# Substitutions in a minibinder against a nucleotidyltransferase domain

A methionine projects from a helix of the target, a nucleotidyltransferase domain-containing protein from Alphaproteobacteria, with tyrosine, histidine and acidic residues nearby. A helical minibinder of 73 residues was modelled against this surface. All structures and outcomes here are unverified computational predictions, not measurements.

Target sequence: MTNGLSEQHSNAIKYWAKQHSIIRKVILFGSRARGTHSANSDFDLAIQVFPASPHHYAQMAYMDWHDRRVEDLEAALNHRVQLEWFAPGAGLAIERSIKSEGVTVFFRQYFEDEAG

Starting binder sequence: MSKVAKELLDEVQEARKEAGLNLNLLQDLLFEIDRKSNKALHNGLISKAEKMAVKKEIFKVFDEVKEEVRKAQ

Modelled complex:
């Protein structure tokens, strides 16, 4: 657990992530991952989703899902959250930050069926 | 509708024109517009309703082009 991520915050992120079957991995980055944060600093979180089935495009699935989930997570952490989609090798700007400073907070090995 | 929300909606239509039938490019362009809209909402430049309108248009455009691609195959 990093200095930027208390056990309470870590558990809140894990609980939130467990509620959403498409989430494969949640990674903390930014000032909290580097340890340069203040008490009021945003949480910078990247998520990796499971590869799309015929009904789920990776980036489209993220866009469809994102807005409510940010609100839920902000309420759970009582802090502002930047939630960024991440796919290794997609050429996204956050890839450098994740590789250099990323701290994995949540990981799910297999895609889980909804409600069942 | 705010100026910012209208500009984002215009960007969605420009993305459709730029991508043509290239769904990978379209997805990348629409994703960047969605990221802009999230930051605009975060910074108070657009309302939640305006953010949802932009997202609805993004999905509408993607679905329409996806169908065009299917028909062209």

At the start, binder residues F31 and D34 on helix 2, and I58 and F59 on helix 3, surrounded that methionine, the target's M63. Each round made substitutions in the binder and compared the result with the best design so far.

## Round 1: D34F

D34F gave a far better predicted binder and was carried forward. The aspartate had touched only the target's M63, whereas phenylalanine also lay against Y62 and H66. An aromatic ring probably suited this patch of rings and methionine better than a carboxylate, which is costly to strip of water.

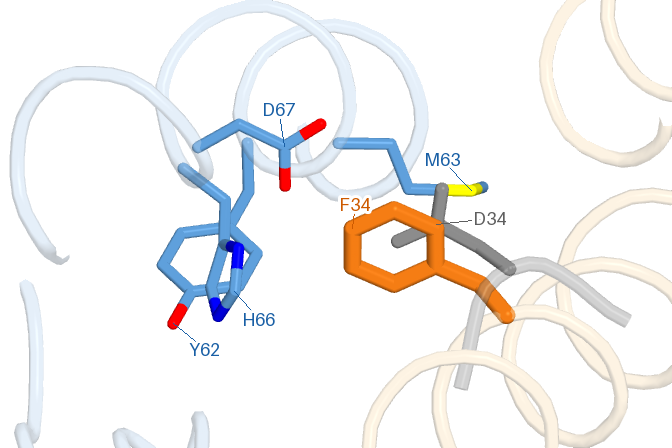
D34F near the target's Y62, M63, H66 and D67, with the old side chain in gray, the new in orange and target residues in blue. Each close-up shows one of several predicted models, with close polar atoms joined by dashes; a bond that most other predictions lack is treated as absent in the text.

## Round 2: L23I and F34Y

With L23I and F34Y, the modelled interface deteriorated sharply, and both were discarded. Isoleucine kept leucine's contact with the target's Y57. Tyrosine hydrogen-bonded to the target's H66 and D67 but lost Y62. Accommodating the hydroxyl may have displaced the ring, although L23I could share the blame.

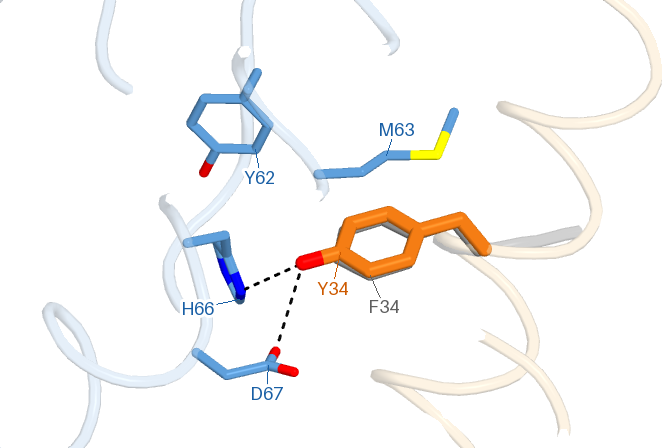
F34Y with the target's Y62, M63, H66 and D67.

## Round 3: F31V and H42K

Combining F31V and H42K was computed to be highly unfavorable, and the pair was dropped. Valine retained the target's Q59 and M63 but lost Y62 and W85. Histidine had hydrogen-bonded to the target's D42, R80 and Q82; lysine instead formed a salt bridge with D42 and rested against Q82. Either change could have contributed.

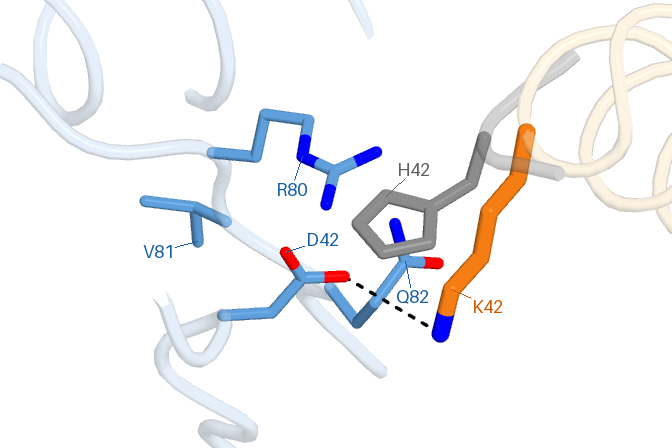
H42K beside the target's D42, R80, V81 and Q82.

## Round 4: H42R

H42R left predicted binding essentially unchanged and was not kept. Arginine preserved the contacts with the target's R80 and Q82, but lost D42 and brought its positive charge close to R80. Histidine's particular hydrogen-bond pattern therefore seemed dispensable.

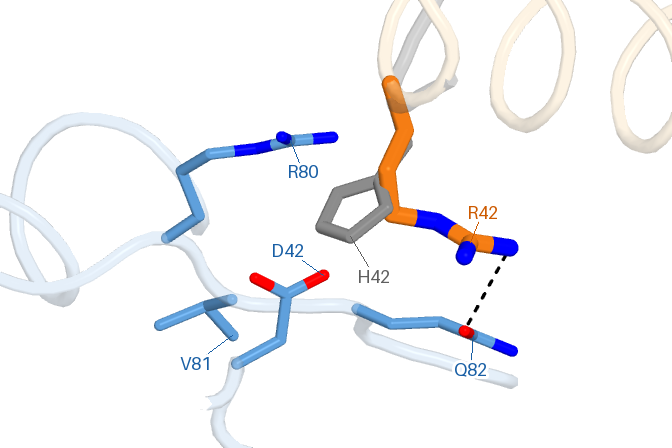
H42R beside the target's D42, R80, V81 and Q82.

## Round 5: N38Q and K66E

N38Q with K66E made a much poorer predicted binder and was rejected. The binder's N38 had only grazed the target's H66 and D67, and its K66 had grazed Y57. The variant could not be placed reliably, a result those faint contacts did not explain.

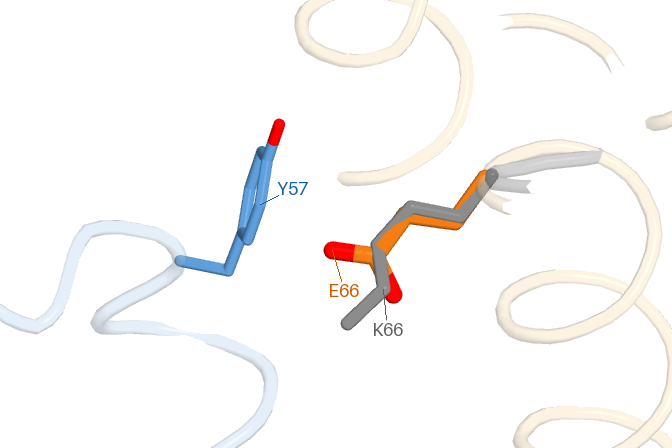
K66E near the target's Y57, with the variant laid onto the earlier design's pose.

## Round 6: D28N and F31V

The modelled interface improved with D28N and F31V, and both were adopted. Aspartate had scarcely reached the target's Q59, whereas asparagine, which can donate as well as accept hydrogen bonds, bonded to it. This time valine kept phenylalanine's contacts with the target's Q59, Y62, M63 and W85. Valine was thus tolerable here, which cast suspicion on H42K in round 3 without isolating its effect.

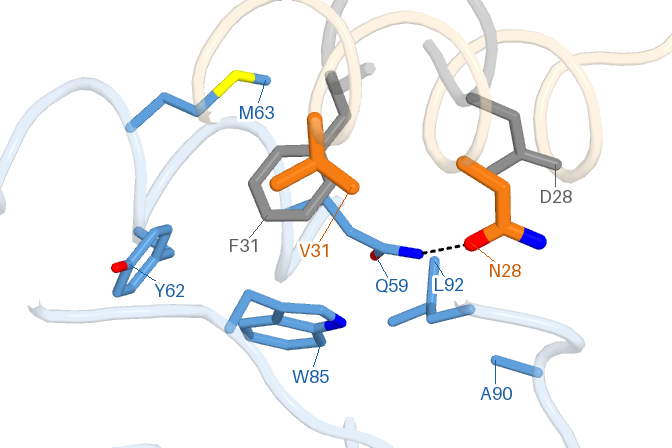
D28N and F31V with the target's Q59, Y62, M63, W85, A90 and L92.

## Round 7: K39N

K39N was computed to be roughly neutral, so lysine stayed. Its salt bridge to the target's E84 gave way to marginal contact with Q82 and E84. That ion pair apparently contributed little, as is common where water competes for charges.

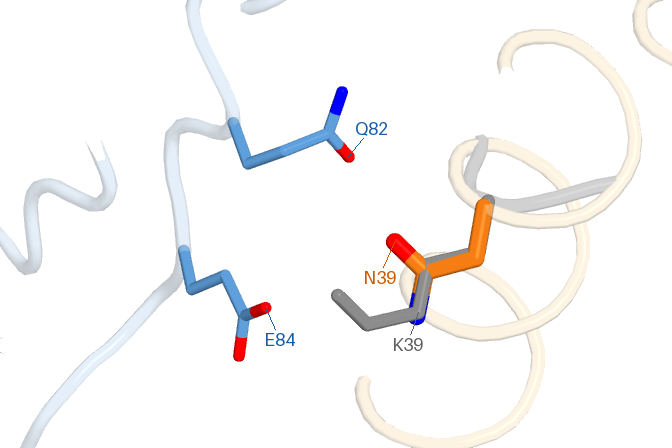
K39N near the target's Q82 and E84.

## Round 8: Q27N and F62S

Q27N and F62S produced a poorer predicted binder and were set aside. The shorter asparagine lost the target's Y57 and a hydrogen bond to the Q59 backbone. Serine still touched the target's M60 but also lost Y57, as did the binder's unchanged K66. Uncovering this tyrosine plausibly explained the decline, though the substitutions were not separated.

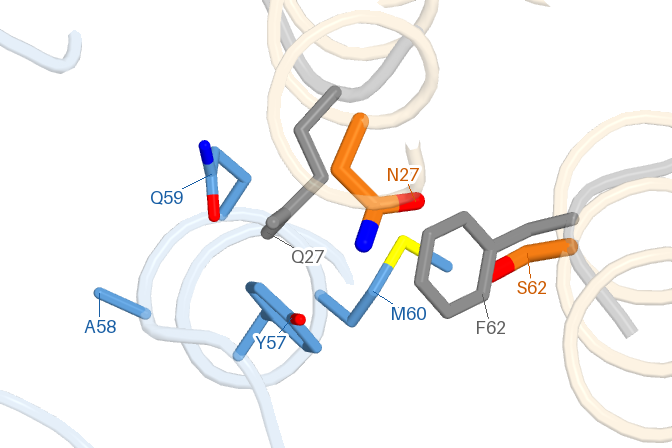
Q27N and F62S with the target's Y57, A58, Q59 and M60.

## Round 9: K55R

Introducing K55R was computed to be strongly unfavorable, and lysine was retained. It had hydrogen-bonded to the backbone of the target's M63 and formed a salt bridge with D67. The arginine variant had no dependable binding geometry. Since the charge was preserved, the site may have required lysine's compact tip.

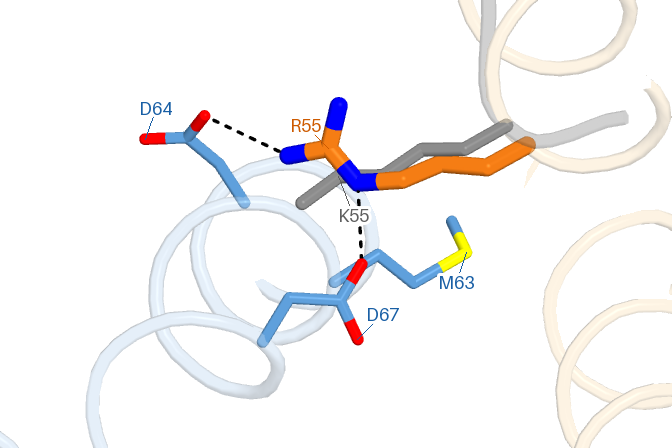
K55R with the target's M63, D64 and D67.

## Round 10: N24D and L30F

N24D and L30F together yielded a better predicted binder and were carried forward. Position 24 made no lasting target contact in either form, and both leucine and phenylalanine merely brushed the target's M60 and M63. The binder's V31 also lost contact with M63. These contacts did not account for the gain.

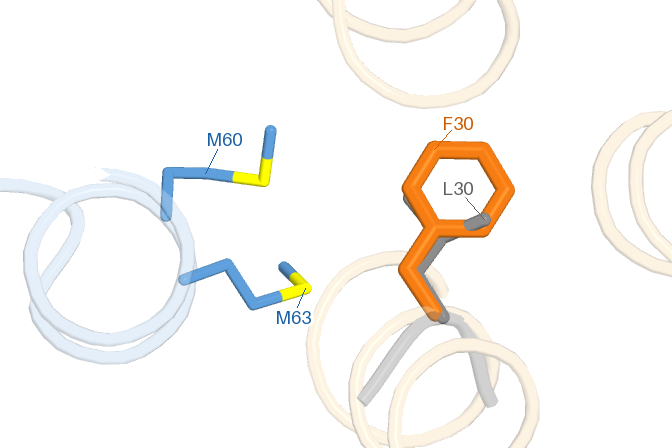
L30F near the target's M60 and M63.

## Round 11: F34L and I58V

After F34L and I58V, the modelled interface deteriorated greatly, and neither was kept. Both original side chains had rested on the target's M63, with F34 also reaching Y62 and H66. No trustworthy pose emerged, perhaps because the smaller side chains left the methionine poorly enclosed.

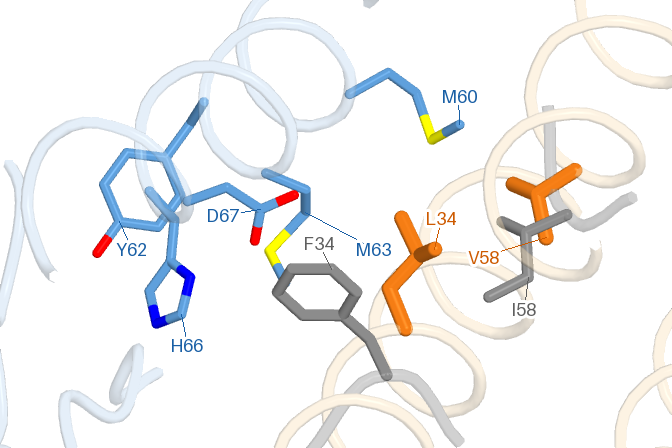
F34L and I58V with the target's M60, Y62, M63, H66 and D67.

## Round 12: F34L and N38D

Pairing F34L with N38D gave a far poorer predicted binder, which was discarded. Its placement was again uncertain. Losing the ring against the target's Y62, M63 and H66 was the change shared with round 11, but replacing the lightly engaged N38 with an acid near the target's D67 could also have hurt.

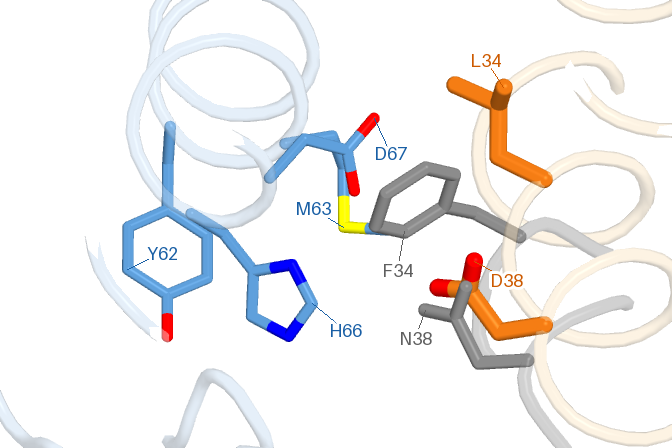
F34L and N38D with the target's Y62, M63, H66 and D67.

## Round 13: R35N and H42I

R35N with H42I was computed to be favorable, and both were adopted. Arginine had simply lain against the target's E84; position 35 now hydrogen-bonded to E84 and made a backbone hydrogen bond with Q82. Isoleucine gave up histidine's hydrogen bonds but stayed against the target's R80 and Q82. Elsewhere, binder N28 and V31 gained the target's L92, N28 bonded to the A90 backbone, and V31 lost W85. The benefit may have come from this broader adjustment, and neither substitution could be credited alone.

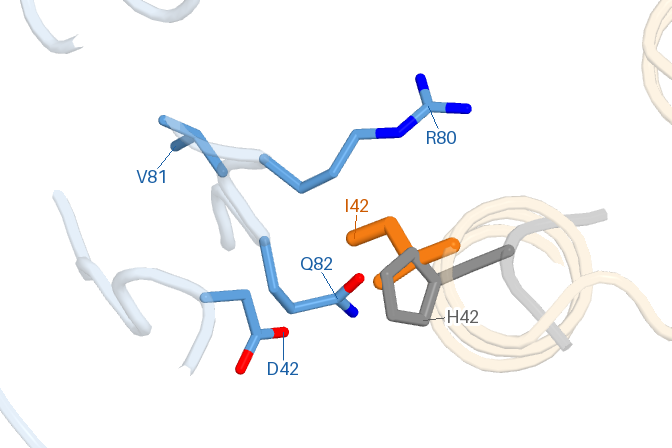
H42I beside the target's D42, R80, V81 and Q82.

## Round 14: F30E and K55I

A much poorer predicted binder resulted from F30E and K55I, so both were dropped. The model found no convincing arrangement. Isoleucine could not reproduce lysine's bonds to the target's M63 backbone and D67, while glutamate put a charge near the nonpolar M60 and M63. Either could have been costly.

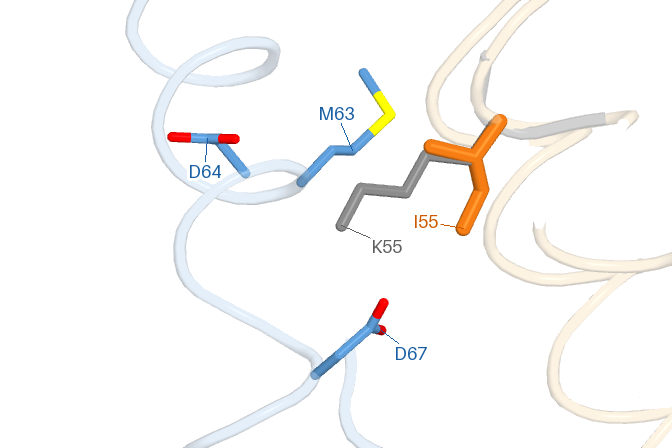
K55I near the target's M63, D64 and D67, with the variant laid onto the earlier design's pose.

## Round 15: N35F and K66Q

The modelled interface deteriorated with N35F and K66Q, and they were not retained. Phenylalanine kept the backbone bond with the target's Q82 and reached W85, but could not hydrogen-bond to E84. Glutamine made only slight contact with the target's Y57, and binder K39 lost a salt bridge to the target's D44. These losses seemed to outweigh the added aromatic contact.

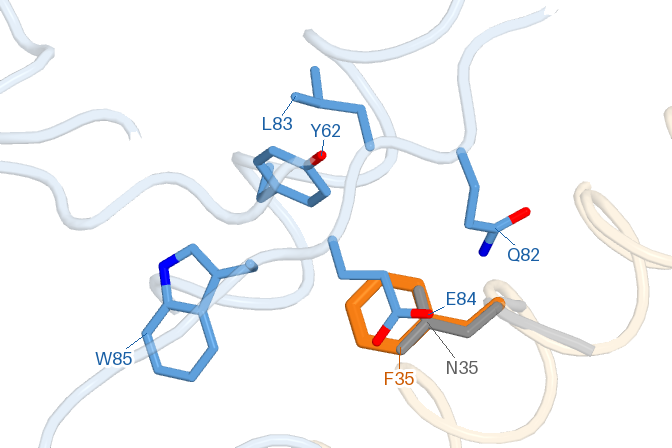
N35F with the target's Y62, Q82, L83, E84 and W85.

## Round 16: F34T

F34T was computed to be very unfavorable and was rejected. The variant lacked a credible pose. Small, polar threonine presumably could not span the target's Y62, M63 and H66 as phenylalanine had.

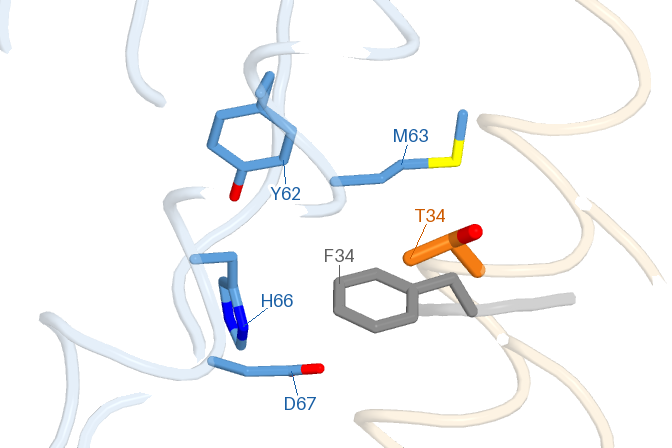
F34T with the target's Y62, M63, H66 and D67.

## What the target wants from a binder

The best design overall came from round 13 and carried N24D, D28N, L30F, F31V, D34F, R35N and H42I. It was a far better predicted binder than the start, with a confidently modelled interface.

Final binder sequence: MSKVAKELLDEVQEARKEAGLNLDLLQNLFVEIFNKSNKALINGLISKAEKMAVKKEIFKVFDEVKEEVRKAQ

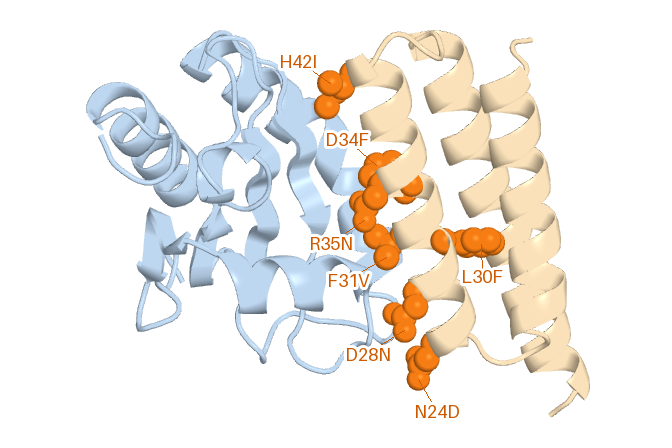
The final complex, with the target in pale blue, the binder in pale orange and side chains that differ from the start as orange spheres.

The predictions most clearly favor phenylalanine at binder position 34, against the target's Y62, M63 and H66, and lysine at 55, linking the target's M63 backbone and D67. Both preferences rest on single substitutions. Nonpolar I58, F59 and F62 completed the binder's cover of the target's Y57, M60 and M63, with binder Q27 adding backbone hydrogen bonds alongside.

On evidence from paired substitutions, the predictions favor asparagine at binder positions 28 and 35, to hydrogen-bond with the target's Q59 and E84. Valine sufficed at 31 and isoleucine at 42, while the charge at 39 seemed optional when tested. The changes to avoid are shrinking the ring at 34 or making that position polar, replacing K55 even with arginine, and withdrawing side chains from the target's Y57.